# Mutating a minibinder against a putative pre-16S rRNA nuclease

The target was a putative pre-16S rRNA nuclease from bacteria.

Target sequence: MRVLGLDVGEKRIGIAISDELGITSRGLMVLERKGFNEDVKKVVEIAEQNSVDKIVIGLPVNMNGTYGKGVENVKKFGEKLRSIYKAQVIYWDERLTTVAAHKVLIDADISRKKRKGVIDKLAAVLILQSFLDYLHNIDSNGKLL

Starting binder: MSELEEIVLFIARMLRAMGRMIRRAAERARRSGSRRDERRVRRLVREYIAFARASAETLEEMRREQ

Structure prediction before any mutation:
Amino acid sequence: MRVLGLDVGEKRIGIAISDELGITSRGLMVLERKGFNEDVKKVVEIAEQNSVDKIVIGLPVNMNGTYGKGVENVKKFGEKLRSIYKAQVIYWDERLTTVAAHKVLIDADISRKKRKGVIDKLAAVLILQSFLDYLHNIDSNGKLL
Amino acid sequence: MSELEEIVLFIARMLRAMGRMIRRAAERARRSGSRRDERRVRRLVREYIAFARASAETLEEMRREQ
């Protein structure tokens, strides 16, 4: 099972990918956004090239649990992916990762375009790893506990 | 400050912050003794490891571009 992790931003999409067993995540690339449809097509191309079975997309839920504009935009992107690519699309709450705890520090420390790309890729790694660990814990609890 | 140095400092700050989260989670797990809290510690450690590995790969890619 190979899983693709996405951090969908306004300017860039951070992309991470799992191993073939879906246990560990690594950074794959950062996509500079060019337009909604073009971006979706590129992500589908990457998913096809890597035989991806699941796509996990981080949901930027506010720390107080409310939904902002970022959530709606991410859902639009994910639903378009779901309509075109046959893999499961799963939305993952970013508050379950370290990304949300550090967004303020990230924004304050990095302002250059290139440094933001590194952040987007690394955020996708954390989103994906959090999801992979959740899957393992559910399987253990459902079968072994 | 060079681009490489700025990214190294960012990675160091992130690892330090993630380490603080792990320490707090470990302290909570010791007090509660619950398997839920222990599983959270393990998840945070795996996230730390994944971030550290991805960071090392990124720094290596930047070195090759020089």
């Amino acid at each position: 099972m190979r899983v693709l992790g996405l951090d969908v931003g306004e300017k860039r999409i951070g992309i991470a990918i799992s191993d073939e067993l879906g246990i560990t995540s690594r950074g794959l690339m950062v996509l500079e956004r060019k337009g909604f449809n073009e971006d979706v097509k590129k992500v589908v191309e990457i998913a096809e090239q890597n035989s991806v079975d699941k796509i996990v997309i981080g949901l930027p839920v506010n720390m107080n649990g409310t939904y902002g504009k970022g959530v709606e935009n991410v859902k639009k992107f994910g639903e378009k992916l779901r309509s075109i690519y046959k893999a499961q699309v799963i939305y993952w709450d970013e508050r379950l990762t370290t990304v949300a705890a550090h967004k303020v520090l990230i924004d304050a420390d990095i302002s250059r375009k290139k440094r933001k790309g590194v952040i987007d890729k690394l955020a996708a790694v954390l989103i994906l790893q959090s999801f992979l660990d959740y899957l393992h814990n559910i399987d253990s609890n459902g079968k072994l506990l | 400050m060079s681009e490489l140095e700025e990214i190294v400092l960012f990675i160091a700050r992130m690892l330090r912050a993630m380490g603080r989260m792990i320490r707090r989670a470990a302290e909570r797990a010791r007090r509660s003794g619950s398997r839920r809290d222990e599983r959270r510690v393990r998840r945070l450690v795996r996230e730390y490891i994944a971030f550290a590995r991805a960071s090392a790969e990124t720094l290596e890619e930047m070195r090759r571009e020089q």

Every structure and binding outcome described here was computed, and none was measured.

## E6->N and A54->Q

The binder mutations E6->N and A54->Q were evaluated together, and the prediction was strongly unfavorable. E6, on the first helix, had formed salt bridges with target R112 and R115, while A54, on the second, had rested against target V125. The variant could not be placed reliably on the target. Lost charge pairing or crowding by the larger glutamine could have been responsible, and the starting design remained the current lead.

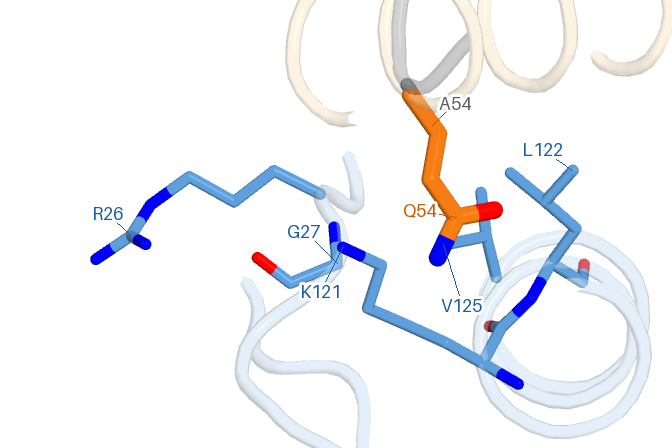
A54->Q, with the variant overlaid on the earlier design's pose near target K121, L122 and V125, showing the old side chain in gray, the new in orange and target residues in blue. Throughout, dashed lines are the polar contacts of just the one model drawn; the text follows the consensus of the predictions, so the two can differ.

## E47->S

Next came E47->S, which was predicted to help binding. On the second helix, E47 had brushed target L96, T97, T98, L126, Q129 and S130. Serine stayed lightly in touch with the last three and with D133. Binder F10 and M14 also shifted their packing toward target V104 and A101, respectively. A small, uncharged side chain may have settled more easily here, and this variant became the current lead.

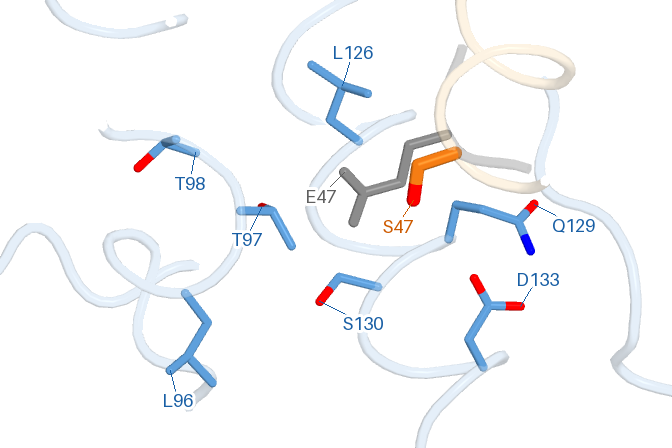
E47->S near target T98, L126, Q129, S130 and D133.

## E3->K

With E3->K, predicted affinity fell sharply. Near the start of the first helix, E3 had lain against target K114 and R115, and the lysine variant had no dependable pose. Placing a positive charge beside these basic residues probably caused repulsion. The mutation was dropped.

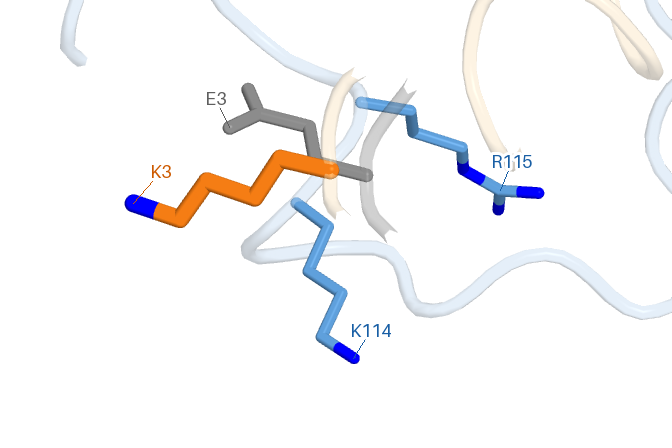
E3->K beside target K114 and R115.

## F51->Y

Owing to F51->Y, the modelled complex strengthened greatly. On the second helix, F51 had packed against target L122 and L126. Tyrosine kept that packing and also reached target H102, resting against it and forming a hydrogen bond. Binder F10 picked up target H102 and I106, although binder E6 lost its salt bridge to R115. The ring probably suited the leucines while its hydroxyl found a polar partner beside them. This variant became the current lead.

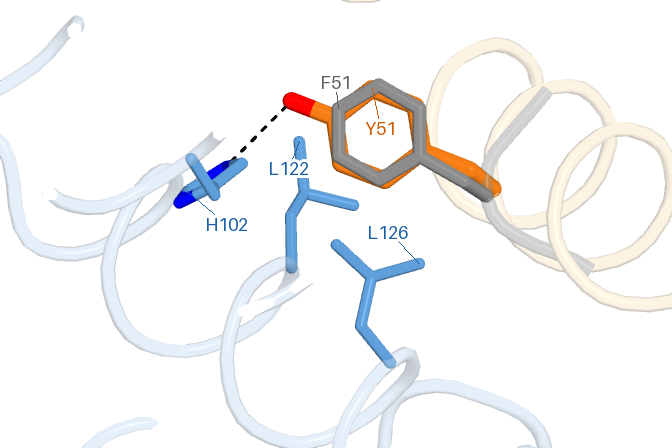
F51->Y with target H102, L122 and L126.

## E3->D and F10->Y

E3->D and F10->Y were assessed as a pair, and the computed verdict was strongly unfavorable. Position 3 had no stable contact before or after. On the first helix, F10 had packed against target H102, L105, I106 and I119. Tyrosine kept these contacts and hydrogen-bonded to H102, including its backbone, but binder Y51 lost its own bond to that histidine. The tyrosines may have competed, though this pair alone could not establish the cause. Neither mutation was kept.

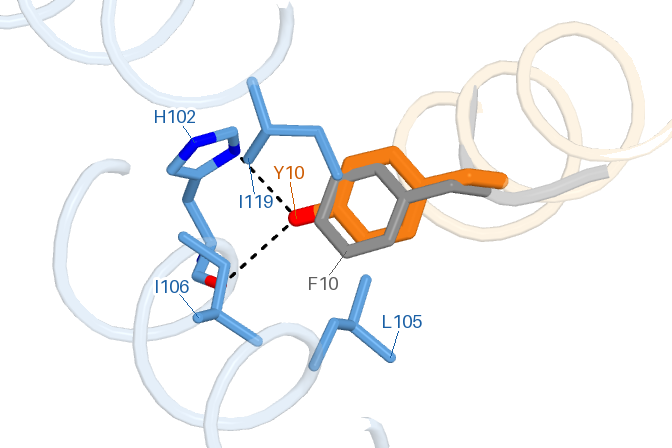
F10->Y among target H102, L105, I106 and I119.

## E3->D

Consider E3->D alone, which left predicted binding about the same. Glutamate had no lasting partner in the current lead, and aspartate only grazed target K113. Keeping the negative charge near this basic stretch seemed sufficient. The current lead stood.

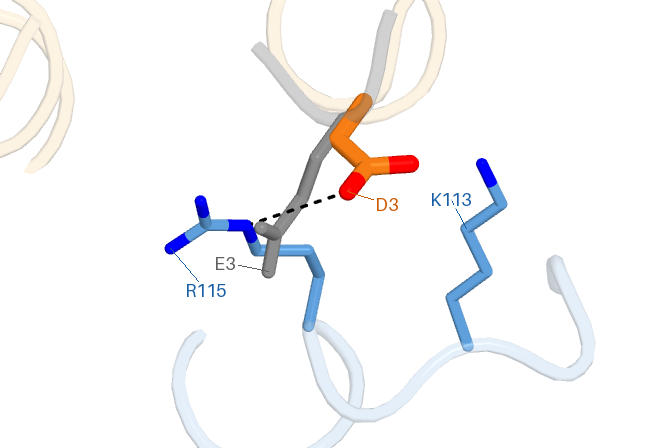
E3->D near target K113 and R115.

## F10->Y

When F10->Y was made alone, predicted affinity fell. Tyrosine kept target L105 and I119 but lost H102 and I106, and binder Y51 also let go of H102. The extra hydroxyl apparently fitted poorly in this largely nonpolar patch. The loss was smaller than with E3->D alongside, so F10->Y did not explain all of that pair's decline. F10 was retained.

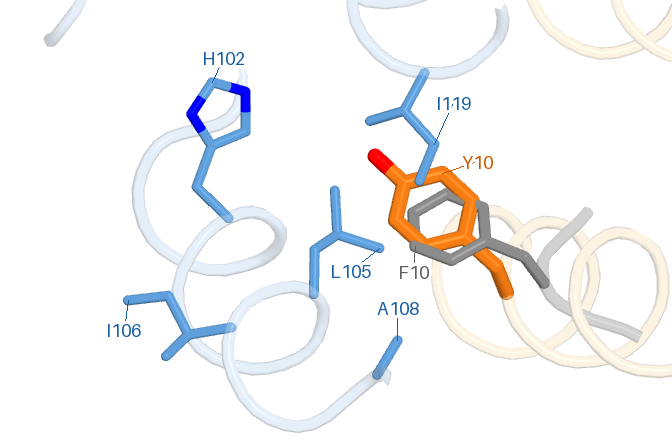
F10->Y beside target H102, L105, I106 and I119.

## R46->N and Y51->T

With R46->N and Y51->T together, the modelled complex weakened greatly. On the second helix, R46 had formed a salt bridge with target D133 and a hydrogen bond to the backbone of target I23. Y51 had bridged target H102, L122 and L126. No trustworthy pose emerged for the variant. Both replacements were probably too short to reach the old partners, but their effects could not be separated, and both were discarded.

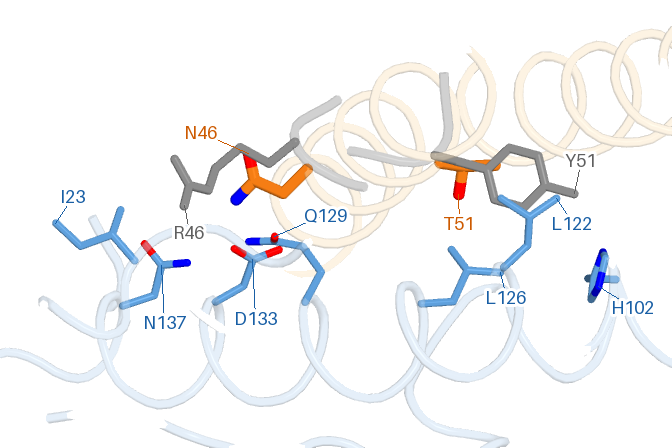
Y51->T and R46->N near target I23, H102, L122, L126 and D133.

## R46->P and S47->N

R46->P and S47->N were evaluated jointly, and the prediction was unfavorable. Proline still touched target D133 but lost the salt bridge and the bond to target I23, while binder R43 also left D133. Asparagine replaced serine's light contacts with a hydrogen bond to target T98 and packing on L126. These gains may have been outweighed by the losses, or by proline's tendency to disrupt helices. Neither mutation was carried forward.

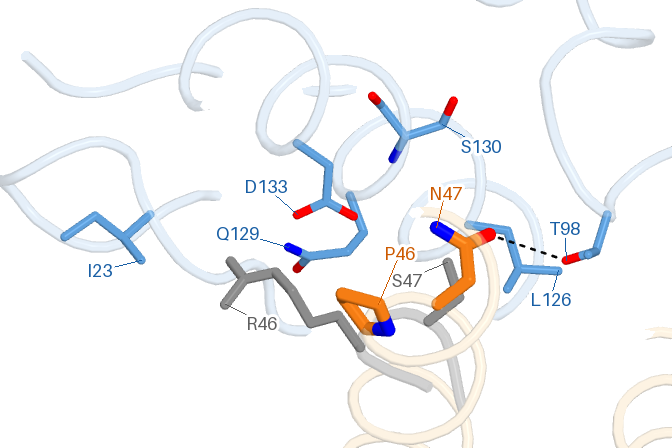
S47->N and R46->P near target I23, T98, L126 and D133.

## R13->K and T58->S

Now take R13->K with T58->S, a pair predicted to help binding. On the first helix, lysine only skimmed target L105, as arginine had. On the second, serine kept threonine's hydrogen bond to target K121 but gave up its packing on V118. These contacts did not explain the gain, and neither mutation could be credited alone. Both entered the current lead.

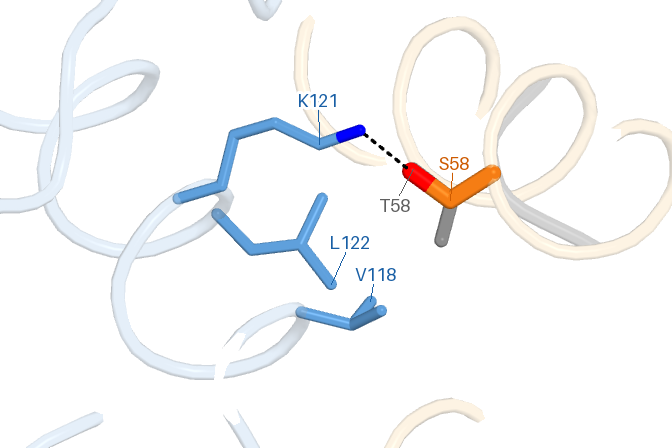
T58->S beside target V118, K121 and L122.

## Y51->V

Through Y51->V, the binder lost predicted affinity. Valine reached only target L126, giving up L122 and the hydrogen bond to H102. The pose shifted, and binder F10 moved from target H102, L105 and I106 to I110 and K114. This suggested that the large ring at position 51 helped hold the binder in place. Y51 stayed.

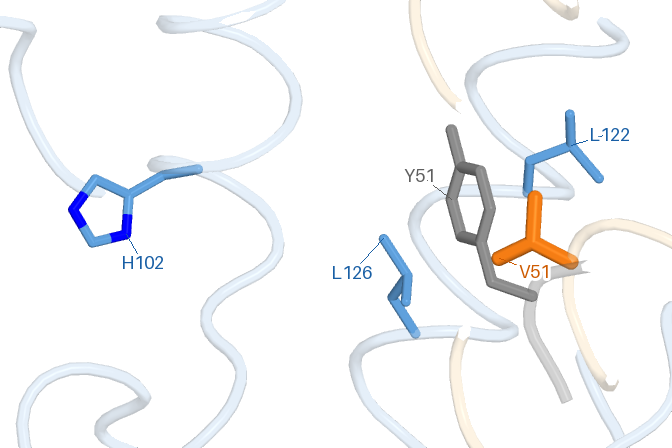
Y51->V with target H102, L122 and L126.

## R63->Y

After R63->Y, the modelled complex was about as strong as before. Neither residue made a steady target contact from this site near the binder's C-terminus. Binder E61 lost its salt bridge to target K121, apparently at little cost. The current lead was unchanged.

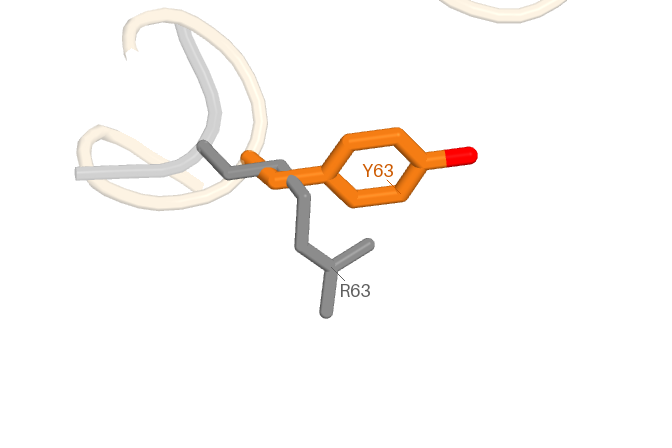
R63->Y, with no target residue close enough to draw.

## R42->I

R42->I was evaluated next, and the prediction was neutral. Neither arginine nor isoleucine engaged the target from this second-helix position, which probably explained why such different side chains fared alike. The mutation was not kept.

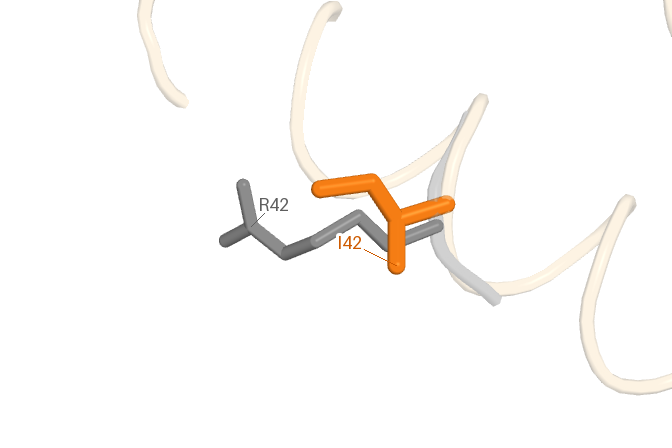
R42->I, with no target residue near enough to show.

## E3->Y

Turning to E3->Y, this mutation was predicted to hurt binding. Glutamate had only grazed target K116, whereas tyrosine hydrogen-bonded to the backbone of target R115. Even without a fixed partner, a negative charge may have been worth more near this basic stretch than the new bond. E3 remained.

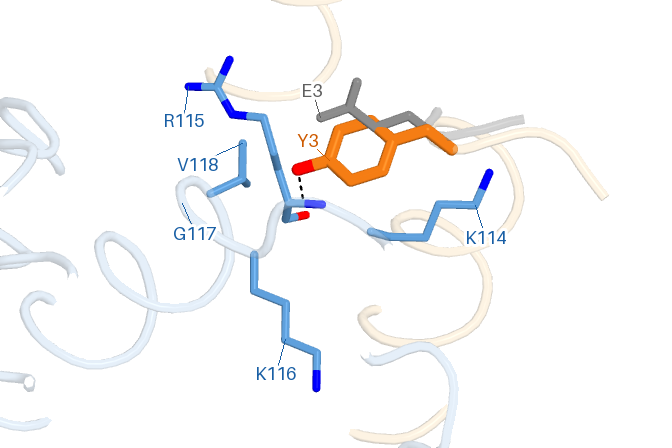
E3->Y beside target K114, R115, K116 and V118.

## R35->Q

With R35->Q, predicted affinity held roughly steady. Early in the second helix, arginine had just brushed target L145, and glutamine made no lasting contact. Binder S58 gained packing on target V118. Position 35 seemed too peripheral to matter much, and the current lead stood.

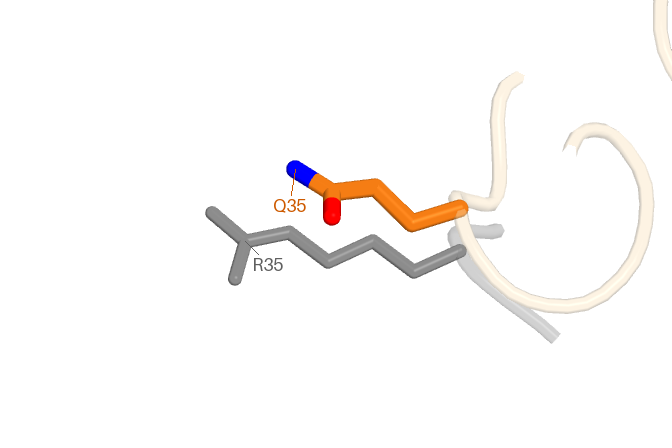
R35->Q, with no target residue within drawing range.

## A50->Q

Owing to A50->Q, the modelled complex weakened. On the second helix, alanine had packed against target Q129. Glutamine kept that contact and added target T24, while binder R46 also came to rest on Q129. The added contacts did not explain the loss, although a longer polar side chain may have crowded a close approach. A50 was retained.

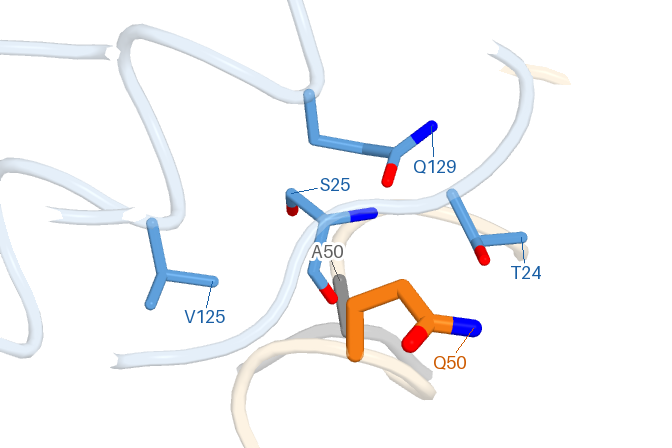
A50->Q near target T24, S25, V125 and Q129.

## R46->E

R46->E was assessed, and the computed result was strongly unfavorable. The salt bridge to target D133 and the hydrogen bond to target I23 disappeared, leaving glutamate only faintly touching Q129 and D133. Charge reversal probably turned attraction to D133 into repulsion, and the mutation was dropped.

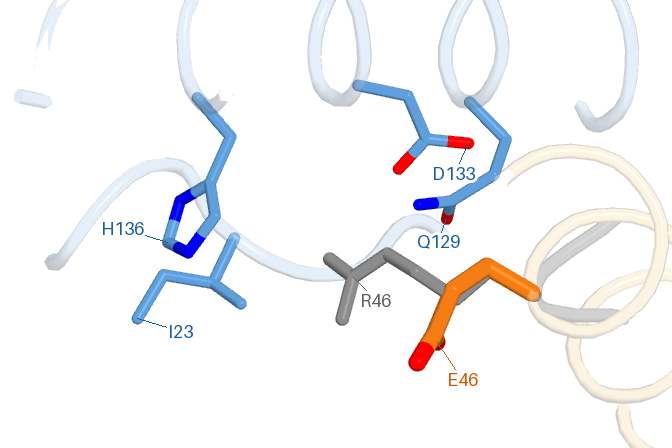
R46->E near target I23, Q129 and D133.

## F10->Y and R42->I

Consider F10->Y combined with R42->I, which was predicted to hurt binding. Position 42 again made no steady contact. Y10 kept phenylalanine's packing and added a hydrogen bond to target H102, so the contacts did not reveal the cost. Since R42->I alone had been neutral and F10->Y unfavorable, the tyrosine was the likelier cause. Neither was kept.

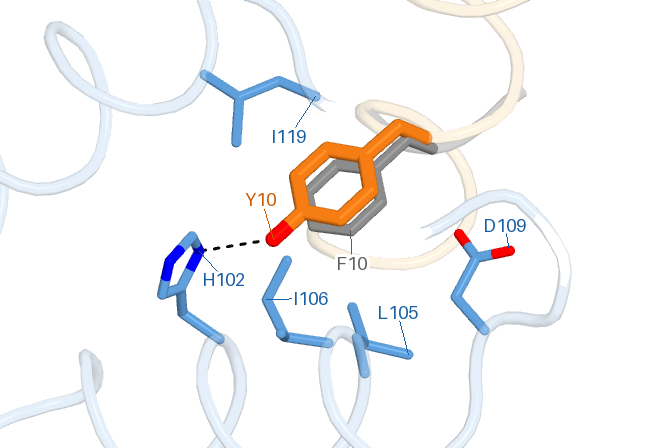
F10->Y among target H102, L105, I106 and I119.

## R46->W

Under R46->W, predicted affinity held about steady. Tryptophan gave up arginine's bonds to target D133 and I23 but packed against target T24 and Q129, while binder R39 gained contact with target L144. The new packing may have compensated, suggesting that the salt bridge was replaceable. The current lead kept R46.

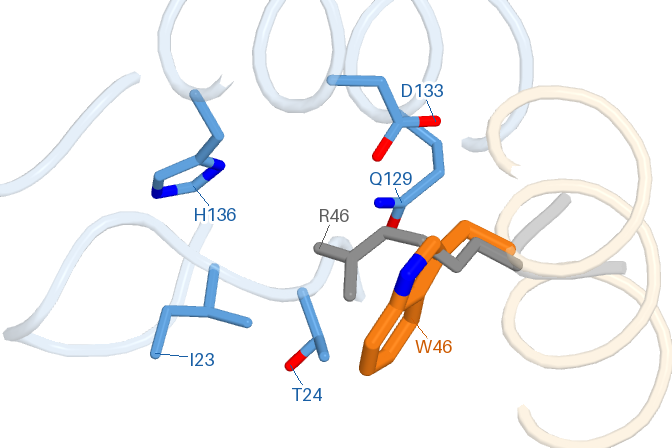
R46->W near target I23, T24, Q129 and D133.

## The final design

The best design carried R13->K, E47->S, F51->Y and T58->S. It was predicted to bind far better than the starting binder, with a confidently modelled interface.

Final binder: MSELEEIVLFIAKMLRAMGRMIRRAAERARRSGSRRDERRVRRLVRSYIAYARASAESLEEMRREQ

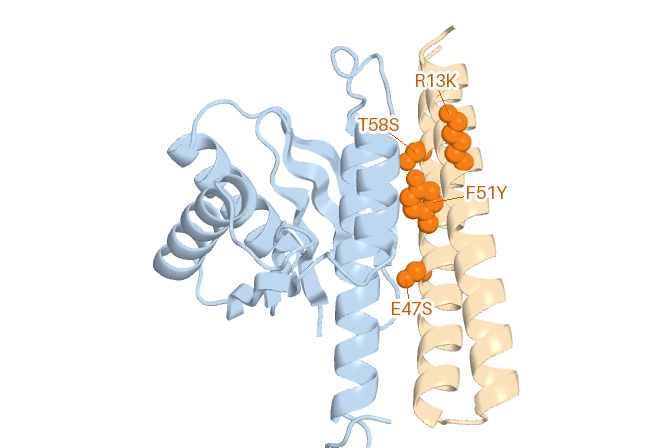
The final complex, with the target in pale blue, the binder in pale orange and side chains differing from the start as orange spheres.

## What this target wants from a binder

The predictions favored aromatic side chains on either side of the binder's helical pair, both reaching target H102. Position 51 did best with tyrosine, which packed on target L122 and L126 and hydrogen-bonded to H102. Position 10 did best with phenylalanine, against target H102, L105, I106 and I119. Binder I7, I11, M14, M18 and M21 supplied further nonpolar packing, but were never varied.

Along the second helix, the predictions favored small residues: serine at 47 and alanine at 50. Alanine at 54 and serine at 58 also belonged to the best design, although neither was tested in isolation. Position 46 suited arginine paired with target D133, or tryptophan packing nearby. Position 3 suited an acidic residue near the target's basic stretch, while positions 35, 42 and 63 tolerated the changes tried.

The predictions argued against lysine or tyrosine at 3, tyrosine at 10, glutamate at 46, glutamine at 50 and a small residue at 51. An extra hydrogen bond did not by itself make a design better: the tyrosines at 3 and 10 could form new ones and still lowered predicted affinity.